A minibinder series against a DUF3846 protein

The target was a DUF3846 domain-containing protein from Bacillaceae. Its site offered exposed strand edges for backbone pairing, a hydrophobic patch between sheet and helix, and several acidic loop residues.

Target sequence: MAKISALVLKPERDFAAKSVPSDPQGIQKFVGGSPIMTRLVDGIVVVSNESATENDPLNFTIFQRHNDHVHELGKLYGDAVFAAESDKGLTSLDKDQKQAVKEWFQFGRDRLLLNE

Starting minibinder, 76 residues: MSFGERGNDNFAMILRHLRENDPEAYRRAAAIYEEFVRRALAAGLRRLSREDQRELMRLLNEEDDVDIFLGPEPPQ

This is the structural model for those sequences.
Amino acid sequence: MAKISALVLKPERDFAAKSVPSDPQGIQKFVGGSPIMTRLVDGIVVVSNESATENDPLNFTIFQRHNDHVHELGKLYGDAVFAAESDKGLTSLDKDQKQAVKEWFQFGRDRLLLNE
Amino acid sequence: MSFGERGNDNFAMILRHLRENDPEAYRRAAAIYEEFVRRALAAGLRRLSREDQRELMRLLNEEDDVDIFLGPEPPQ
Repeated sequence: MAKISALVLKPERDFAAKSVPSDPQGIQKFVGGSPIMTRLVDGIVVVSNESATENDPLNFTIFQRHNDHVHELGKLYGDAVFAAESDKGLTSLDKDQKQAVKEWFQFGRDRLLLNE
Repeated sequence: MSFGERGNDNFAMILRHLRENDPEAYRRAAAIYEEFVRRALAAGLRRLSREDQRELMRLLNEEDDVDIFLGPEPPQ
């Protein structure tokens, strides 16, 4: 059984630490459809429903900041699962990676406020 | 096992936006990225290691003030 330690984030909810299956069919149940992976940094990925659209609840936006400009890289709709990735597939987030995910949201809010 | 061939990659998206908005920054960032990729391939890896991903982002931030973050929509 290949379950991994992940962070689940639903729209407008707090992170929930959960043990989730690492395979696509198992993850499908947590994201509500065919899973698609978005590779972030620090070995962290987020998995979401490939078929979710703006008709589904917005979860969060991925931003890029460049020279005092903020650009939207993409929006994630529906439920999200944060996990780590290795050459062998999805793996458990460690404590530092879980903290990094939470800090990305915290630091992003601060950066947006400072750029106004 | 793998989602790798279907999906998104933040570094590719970063480079695409730089190419469209700041060609000088794009050239610098692409050169840095290609060096990291070349080293990873020479080491037999299919993607950048966790540490290289961190270092790559650090260099992009230091050279061209680039980073990524997550968040809700900004206020109006």

All structures and binding outcomes here were predicted computationally, and none was measured.

In the starting model, the binder's strand, around residues 66 to 71, paired with target T61, F63 and R65. Its first helix lay across target L40, V41, H66 and L73, while arginines on its third helix met target D42. Each mutant was made from the running best, initially this design.

V66Q replaced a strand valine that rested against target Q64 and H66. With it in the binder, predicted affinity fell sharply. The model could not place this mutant reliably, so there were no new contacts to read, though a longer, polar side chain may have suited the spot poorly.

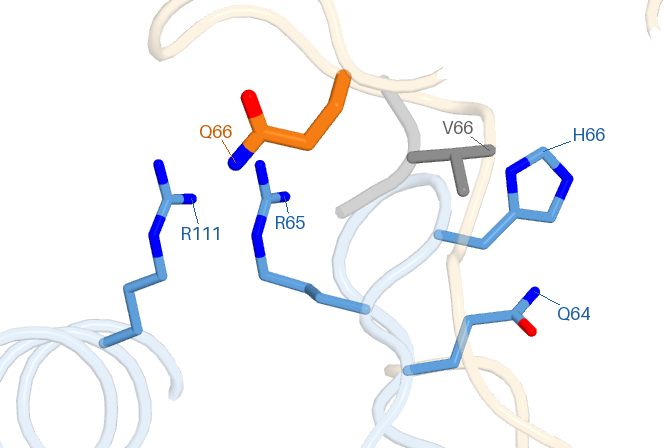
V66Q overlaid on the earlier pose, with the old side chain gray, the new one orange, and target Q64, R65, H66 and R111 blue. These views use one predicted model apiece and draw its polar contacts as dashes; the discussion ignores those that don't recur across predictions.

R6G/N21I/D64A changed three residues that only grazed the target: loop R6 near target M37 and E50, first-helix N21 near H71, and third-helix D64 near H66 and N67. This mutant was predicted to bind far more strongly and became the running best. Binder I21 packed against target H66 and H71, and the backbones of binder A64 and D65 hydrogen-bonded to H66, while binder F3 slipped away. Better enclosure of that histidine was a plausible cause, but no single replacement could be credited.

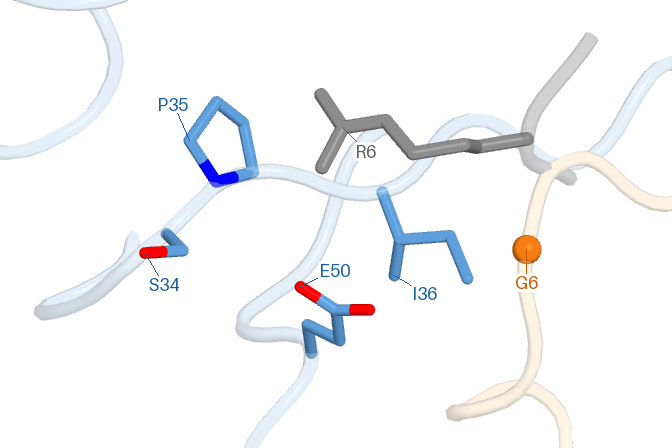
R6G beside target S34, P35, I36 and E50.

M13L/R46V/L70I altered a first-helix methionine lying on target L73, a loop arginine brushing D87, and a strand leucine seated among target F60, I62, F82, W104 and F105. The model expected diminished binding. Binder L13 kept only a glancing contact, V46 had no steady partner, and I70 retained all the leucine's neighbours. Shorter reach at 13 or beta branching at 70 could have been responsible.

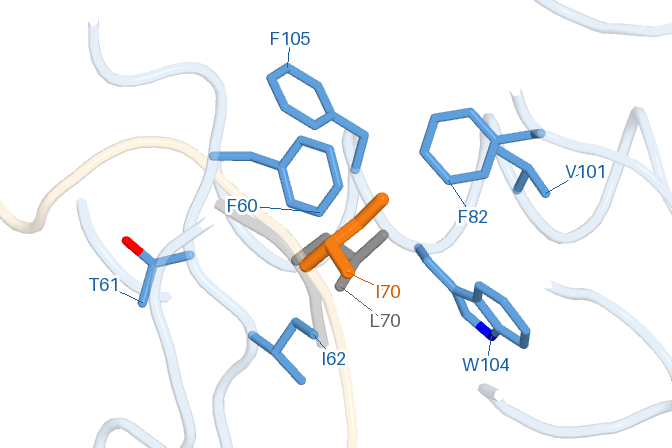
L70I among target F60, I62, F82, W104 and F105.

R47K/G71P/E73L involved a loop arginine that lay on target E85 and S86 and formed a salt bridge with D87, a strand glycine paired with target T61, and a loop glutamate without a steady partner. Against the running best, it was predicted to be much weaker, and no reliable pose emerged. Proline was the natural suspect, since it lacks the amide hydrogen used in strand pairing, but it was not tested alone.

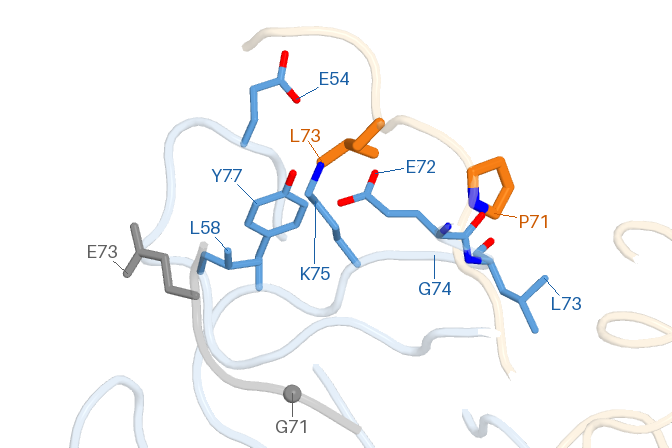
G71P and E73L overlaid on the earlier pose, near target E54, L58, E72, K75 and Y77.

In G4R/Q53N/F69L, the loop glycine had no regular contact, and the third-helix glutamine hydrogen-bonded to the backbone of target D42 and G43. The strand phenylalanine paired with target F63 and packed against F63, V70 and G108. These replacements lowered predicted affinity steeply. Binder L69 stayed paired but shifted its packing to target R65, F107 and G108, and binder N53 lost the bond to G43. Binder R4 engaged target M37 and E50, while binder N8 let go of M37 and T38. The new loop contacts may thus have merely displaced existing ones.

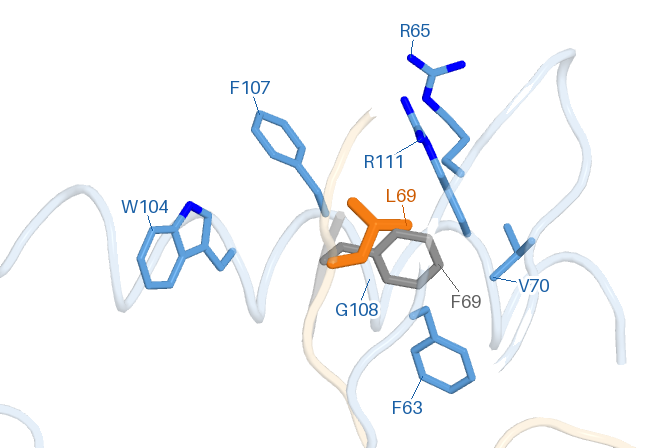
F69L near target F63, R65, V70, F107 and G108.

G6D/R47I/D65G changed three loop residues. The glycine skimmed target M37, the arginine bridged to target D87, and the aspartate bridged to target R65 while hydrogen-bonding to H66 and N67. The mutant was modelled as binding far more weakly. Binder D6 found target R39, but I47 and G65 lost their salt bridges, keeping only packing and a backbone bond to target N67, respectively. Lost charge pairing and a more flexible backbone probably contributed.

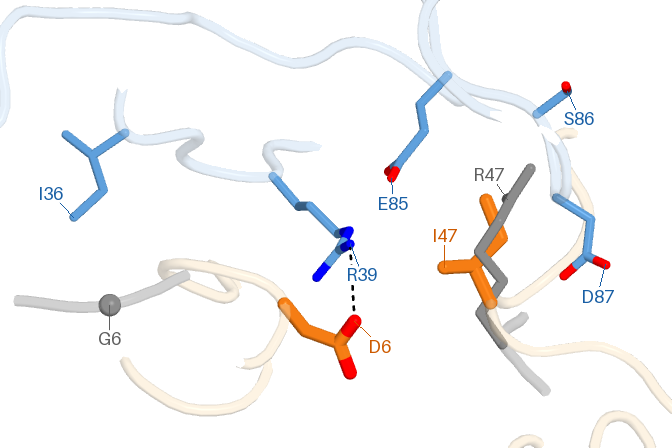
R47I and G6D with target I36, R39, E85, S86 and D87.

V66A trimmed the strand valine that lay against target Q64 and H66. Given this replacement, the model expected reduced binding. The alanine made only marginal contact with target R65 and H66. Together with V66Q, this suggested that the position favored a compact, branched hydrophobic residue, which also suits a strand.

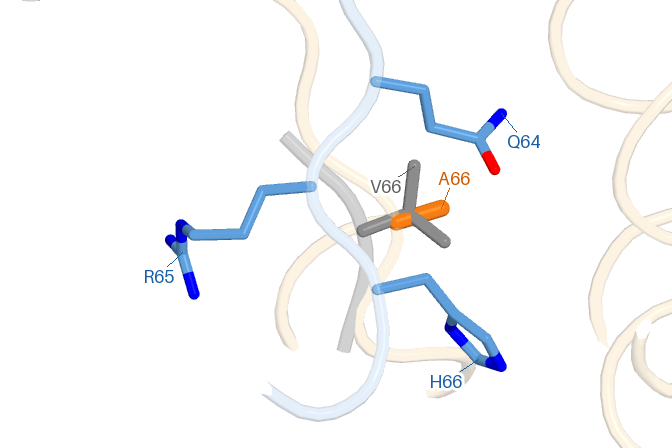
V66A beside target Q64, R65 and H66.

R47S/L70I/E73R replaced the arginine paired with target D87, the leucine in the hydrophobic patch, and the free loop glutamate. Relative to the running best, the prediction was weaker. Binder S47 had no lasting contact, I70 lost target I62 and F82, and binder R73 leaned on target F105. Either the missing salt bridge or the looser packing could have explained the decline.

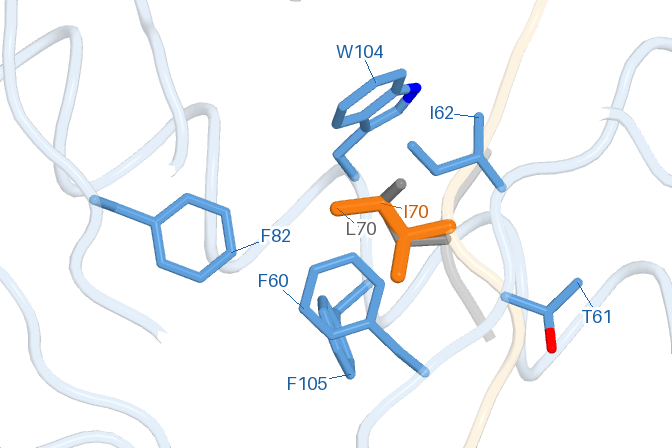
L70I with target F60, T61, I62, F82, W104 and F105.

G6D on its own replaced the loop glycine that skimmed target M37. Predicted affinity held about level, and the glycine was retained. The aspartate had no steady partner this time, which suggested that the earlier G6D/R47I/D65G loss came mainly from position 47, position 65 or both.

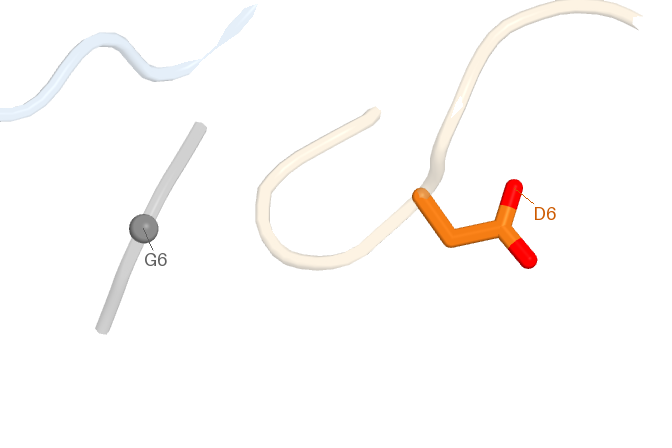
G6D, with the old binder overlaid on the new pose and no target residue near enough to draw.

D65A removed the loop carboxylate that met target R65 and the backbone of N67. This binder was predicted to bind more weakly than the running best. Alanine preserved only the backbone bond to target H66, so the polar side chain appeared to have been contributing.

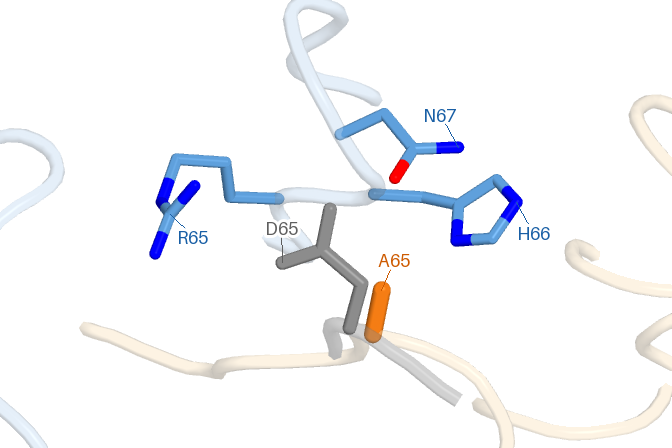
D65A beside target R65, H66 and N67.

L18H exchanged a first-helix leucine that packed against target H66. The model expected greatly diminished binding. The new histidine still touched H66, but binder D22 and D65 both lost their hydrogen bonds to it. A polar ring here probably disturbed the arrangement around the target histidine.

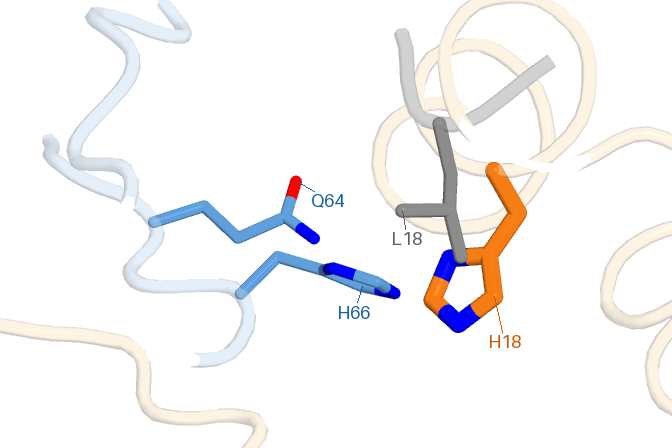
L18H with target Q64 and H66.

L18F put a phenylalanine in place of the same leucine on target H66. Compared with the running best, computed binding was much weaker. The ring reached H66, but binder I21 and D22 no longer packed there. Both rings tried at 18 thus seemed to unsettle their neighbours, and hydrophobicity alone did not substitute for leucine's shape.

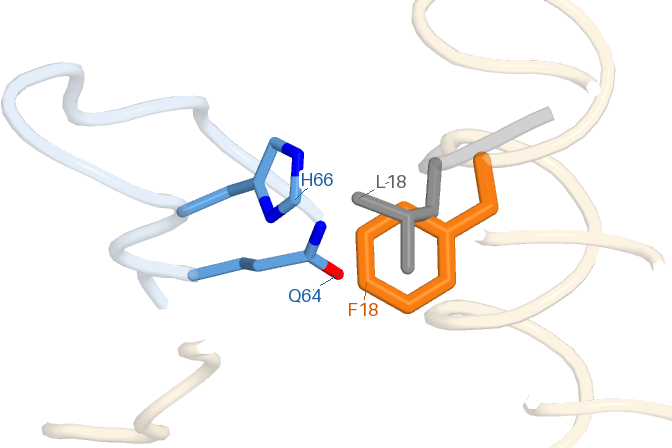
L18F with target Q64 and H66.

F3I/G4S/F69V changed two unengaged residues in the N-terminal loop and the strand phenylalanine lying on target F63, V70 and G108. With these in place, predicted affinity dropped sharply. Binder V69 kept its backbone pairing but lost the side-chain packing. Binder I3 and S4 settled around target P35, I36 and M37, while binder N8 again released M37 and T38. The added loop contacts apparently could not offset these losses.

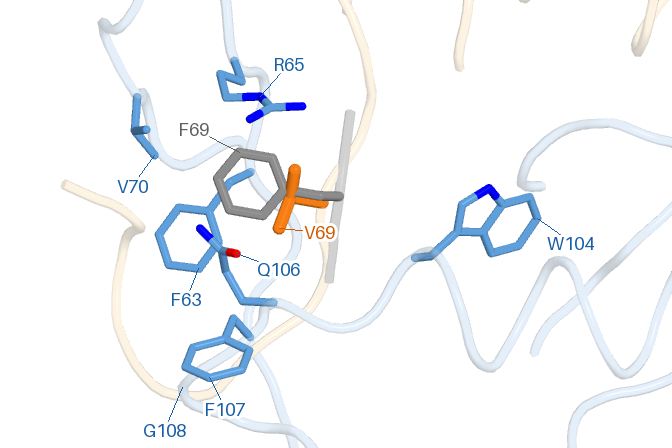
F69V near target F63, R65, V70, W104 and G108.

F3Y/M13F/F69L replaced the free loop phenylalanine, the helix methionine on target L73, and the strand phenylalanine on target F63. The mutant was predicted to bind far more weakly. Binder Y3 nestled around target P24, I27 and M37, binder F13 only grazed target Q64 and L73, and binder L69 touched target F63, G108 and R111. Every mutant lacking F69 had fared much worse, which pointed to the aromatic ring, although each carried other replacements.

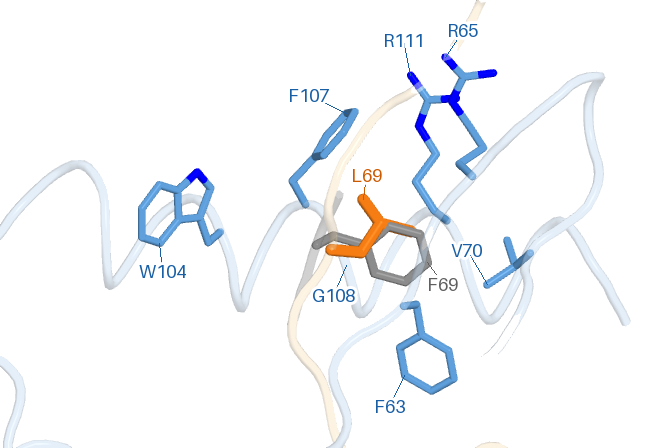
F69L among target F63, V70, G108 and R111.

N10L changed an asparagine at the start of the first helix, which bonded backbone to backbone with target R39 and lay against L40. The model expected greatly improved binding, and this became the running best. Leucine kept both contacts. Elsewhere, binder F11 packed against target V41, binder D22 hydrogen-bonded to target N67, and binder L70 gained a backbone bond to target W104. Because the R39 bond needed only backbone, a nonpolar side chain could preserve it while presumably suiting L40 better.

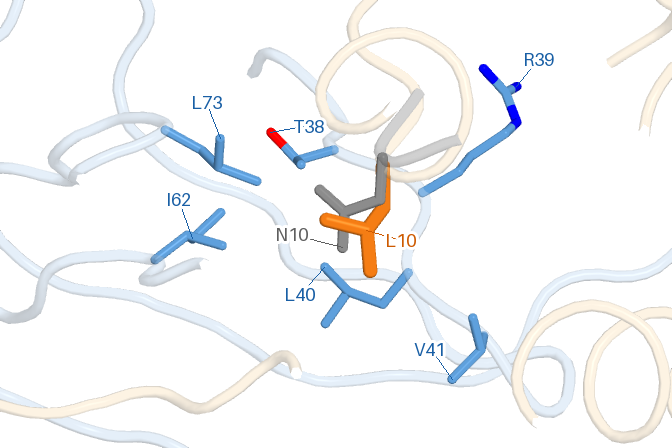
N10L with target T38, R39, L40, V41, I62 and L73.

I21T/A64Y/L70F altered the isoleucine on target H66 and H71, the alanine whose backbone bonded to H66, and the leucine on target F60, I62, W104 and F105. Against the new running best, it was predicted to be roughly equivalent and was not kept. Binder T21 lost its contacts, Y64 preserved the backbone bond, and F70 additionally reached target L40. A gain at 70 may have cancelled a loss at 21.

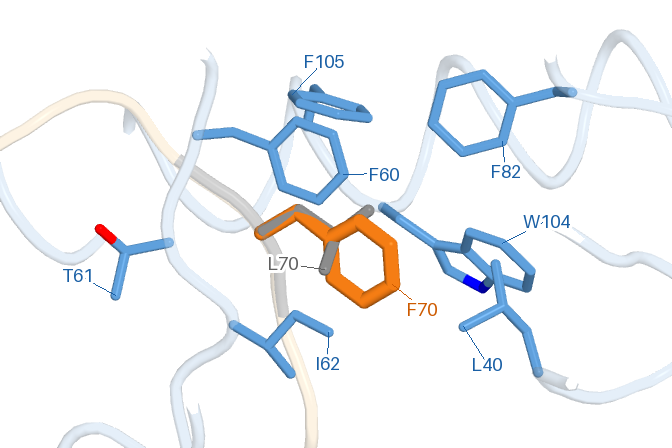
L70F among target L40, F60, I62, W104 and F105.

D65T replaced the loop aspartate, which in this running best bonded to target H66 and N67 but showed no salt bridge. Predicted affinity stayed about the same, and the aspartate remained. Threonine kept only the backbone bond to H66, just as alanine had in the earlier background, so its contacts did not explain why it was better tolerated.

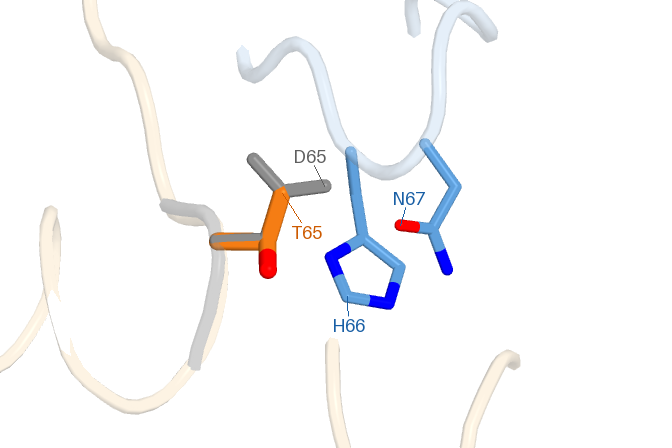
D65T beside target H66 and N67.

I14V/L70M/P75I changed a first-helix isoleucine brushing target Q64 and L73, the leucine in the hydrophobic patch, and a tail proline on target F63 and L112. This binder was modelled as binding about as strongly as the running best and was not carried forward. Binder V14 remained marginal, M70 added target L40, and binder I75 lay on target F63 and V70. The patch seemed able to accommodate a longer, flexible side chain.

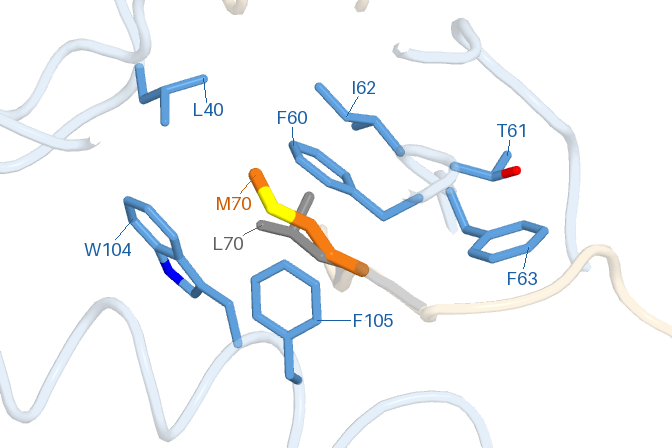
L70M among target L40, F60, I62, F63, W104 and F105.

L10V/I68L/L70F replaced the helix leucine at target R39 and L40, a strand isoleucine on target Q64, and the leucine in the patch. The model expected improved binding, and all three replacements were kept. Binder V10 held its backbone bond and packed against both R39 and L40, while binder L68 only skimmed target V41, I62 and their neighbours. Binder F70 again reached target L40. Fuller packing around L40 was a reasonable explanation, though no replacement was isolated.

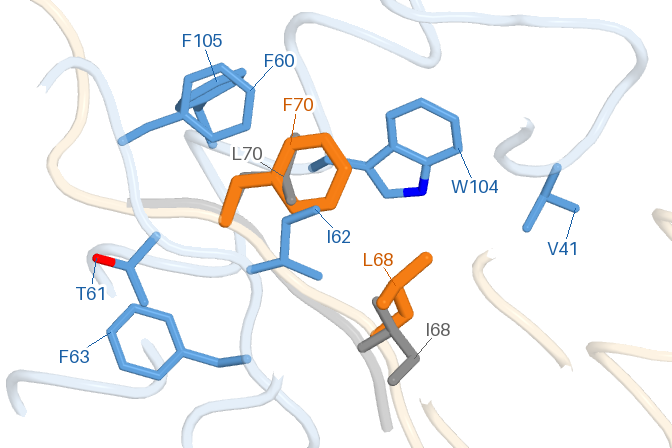
L70F and I68L with target V41, F60, I62, F63, W104 and F105.

That mutant was the best overall. It differed from the start by R6G/N10V/N21I/D64A/I68L/L70F and was predicted to bind far more strongly.

Final sequence: MSFGEGGNDVFAMILRHLREIDPEAYRRAAAIYEEFVRRALAAGLRRLSREDQRELMRLLNEEADVDLFFGPEPPQ

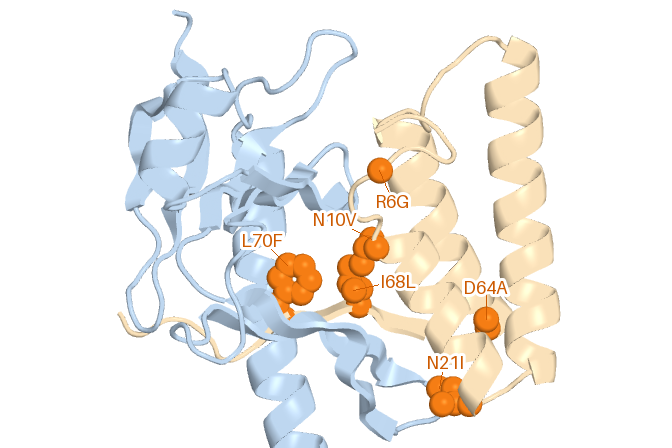
The final complex, with the target pale blue, the binder pale orange, and side chains that differ from the start as orange spheres.

Taken together, the predictions favored a binder strand paired with target T61, F63 and R65, carrying valine at 66, phenylalanine at 69 and a large hydrophobic residue at 70. Leucine, methionine and phenylalanine all appeared acceptable at 70, whereas isoleucine occurred only in mutants predicted to be weaker. On the first helix they favored an aliphatic residue at 10 against target L40, the clearest single gain, and leucine at 18 against target H66, with more tentative support for methionine at 13 and isoleucine at 21.

Around that core, the favored designs kept binder R47, R50 and R54 facing target D87, D94 and D42, binder Q53 bonded to the target backbone, and a small polar residue at 65. The predictions argued against rings at 18, glutamine or alanine at 66, and alanine at 65. With less certainty, because these came in combination, they also argued against proline at 71, giving up R47 or F69, and N-terminal replacements that drew binder N8 away from target M37 and T38.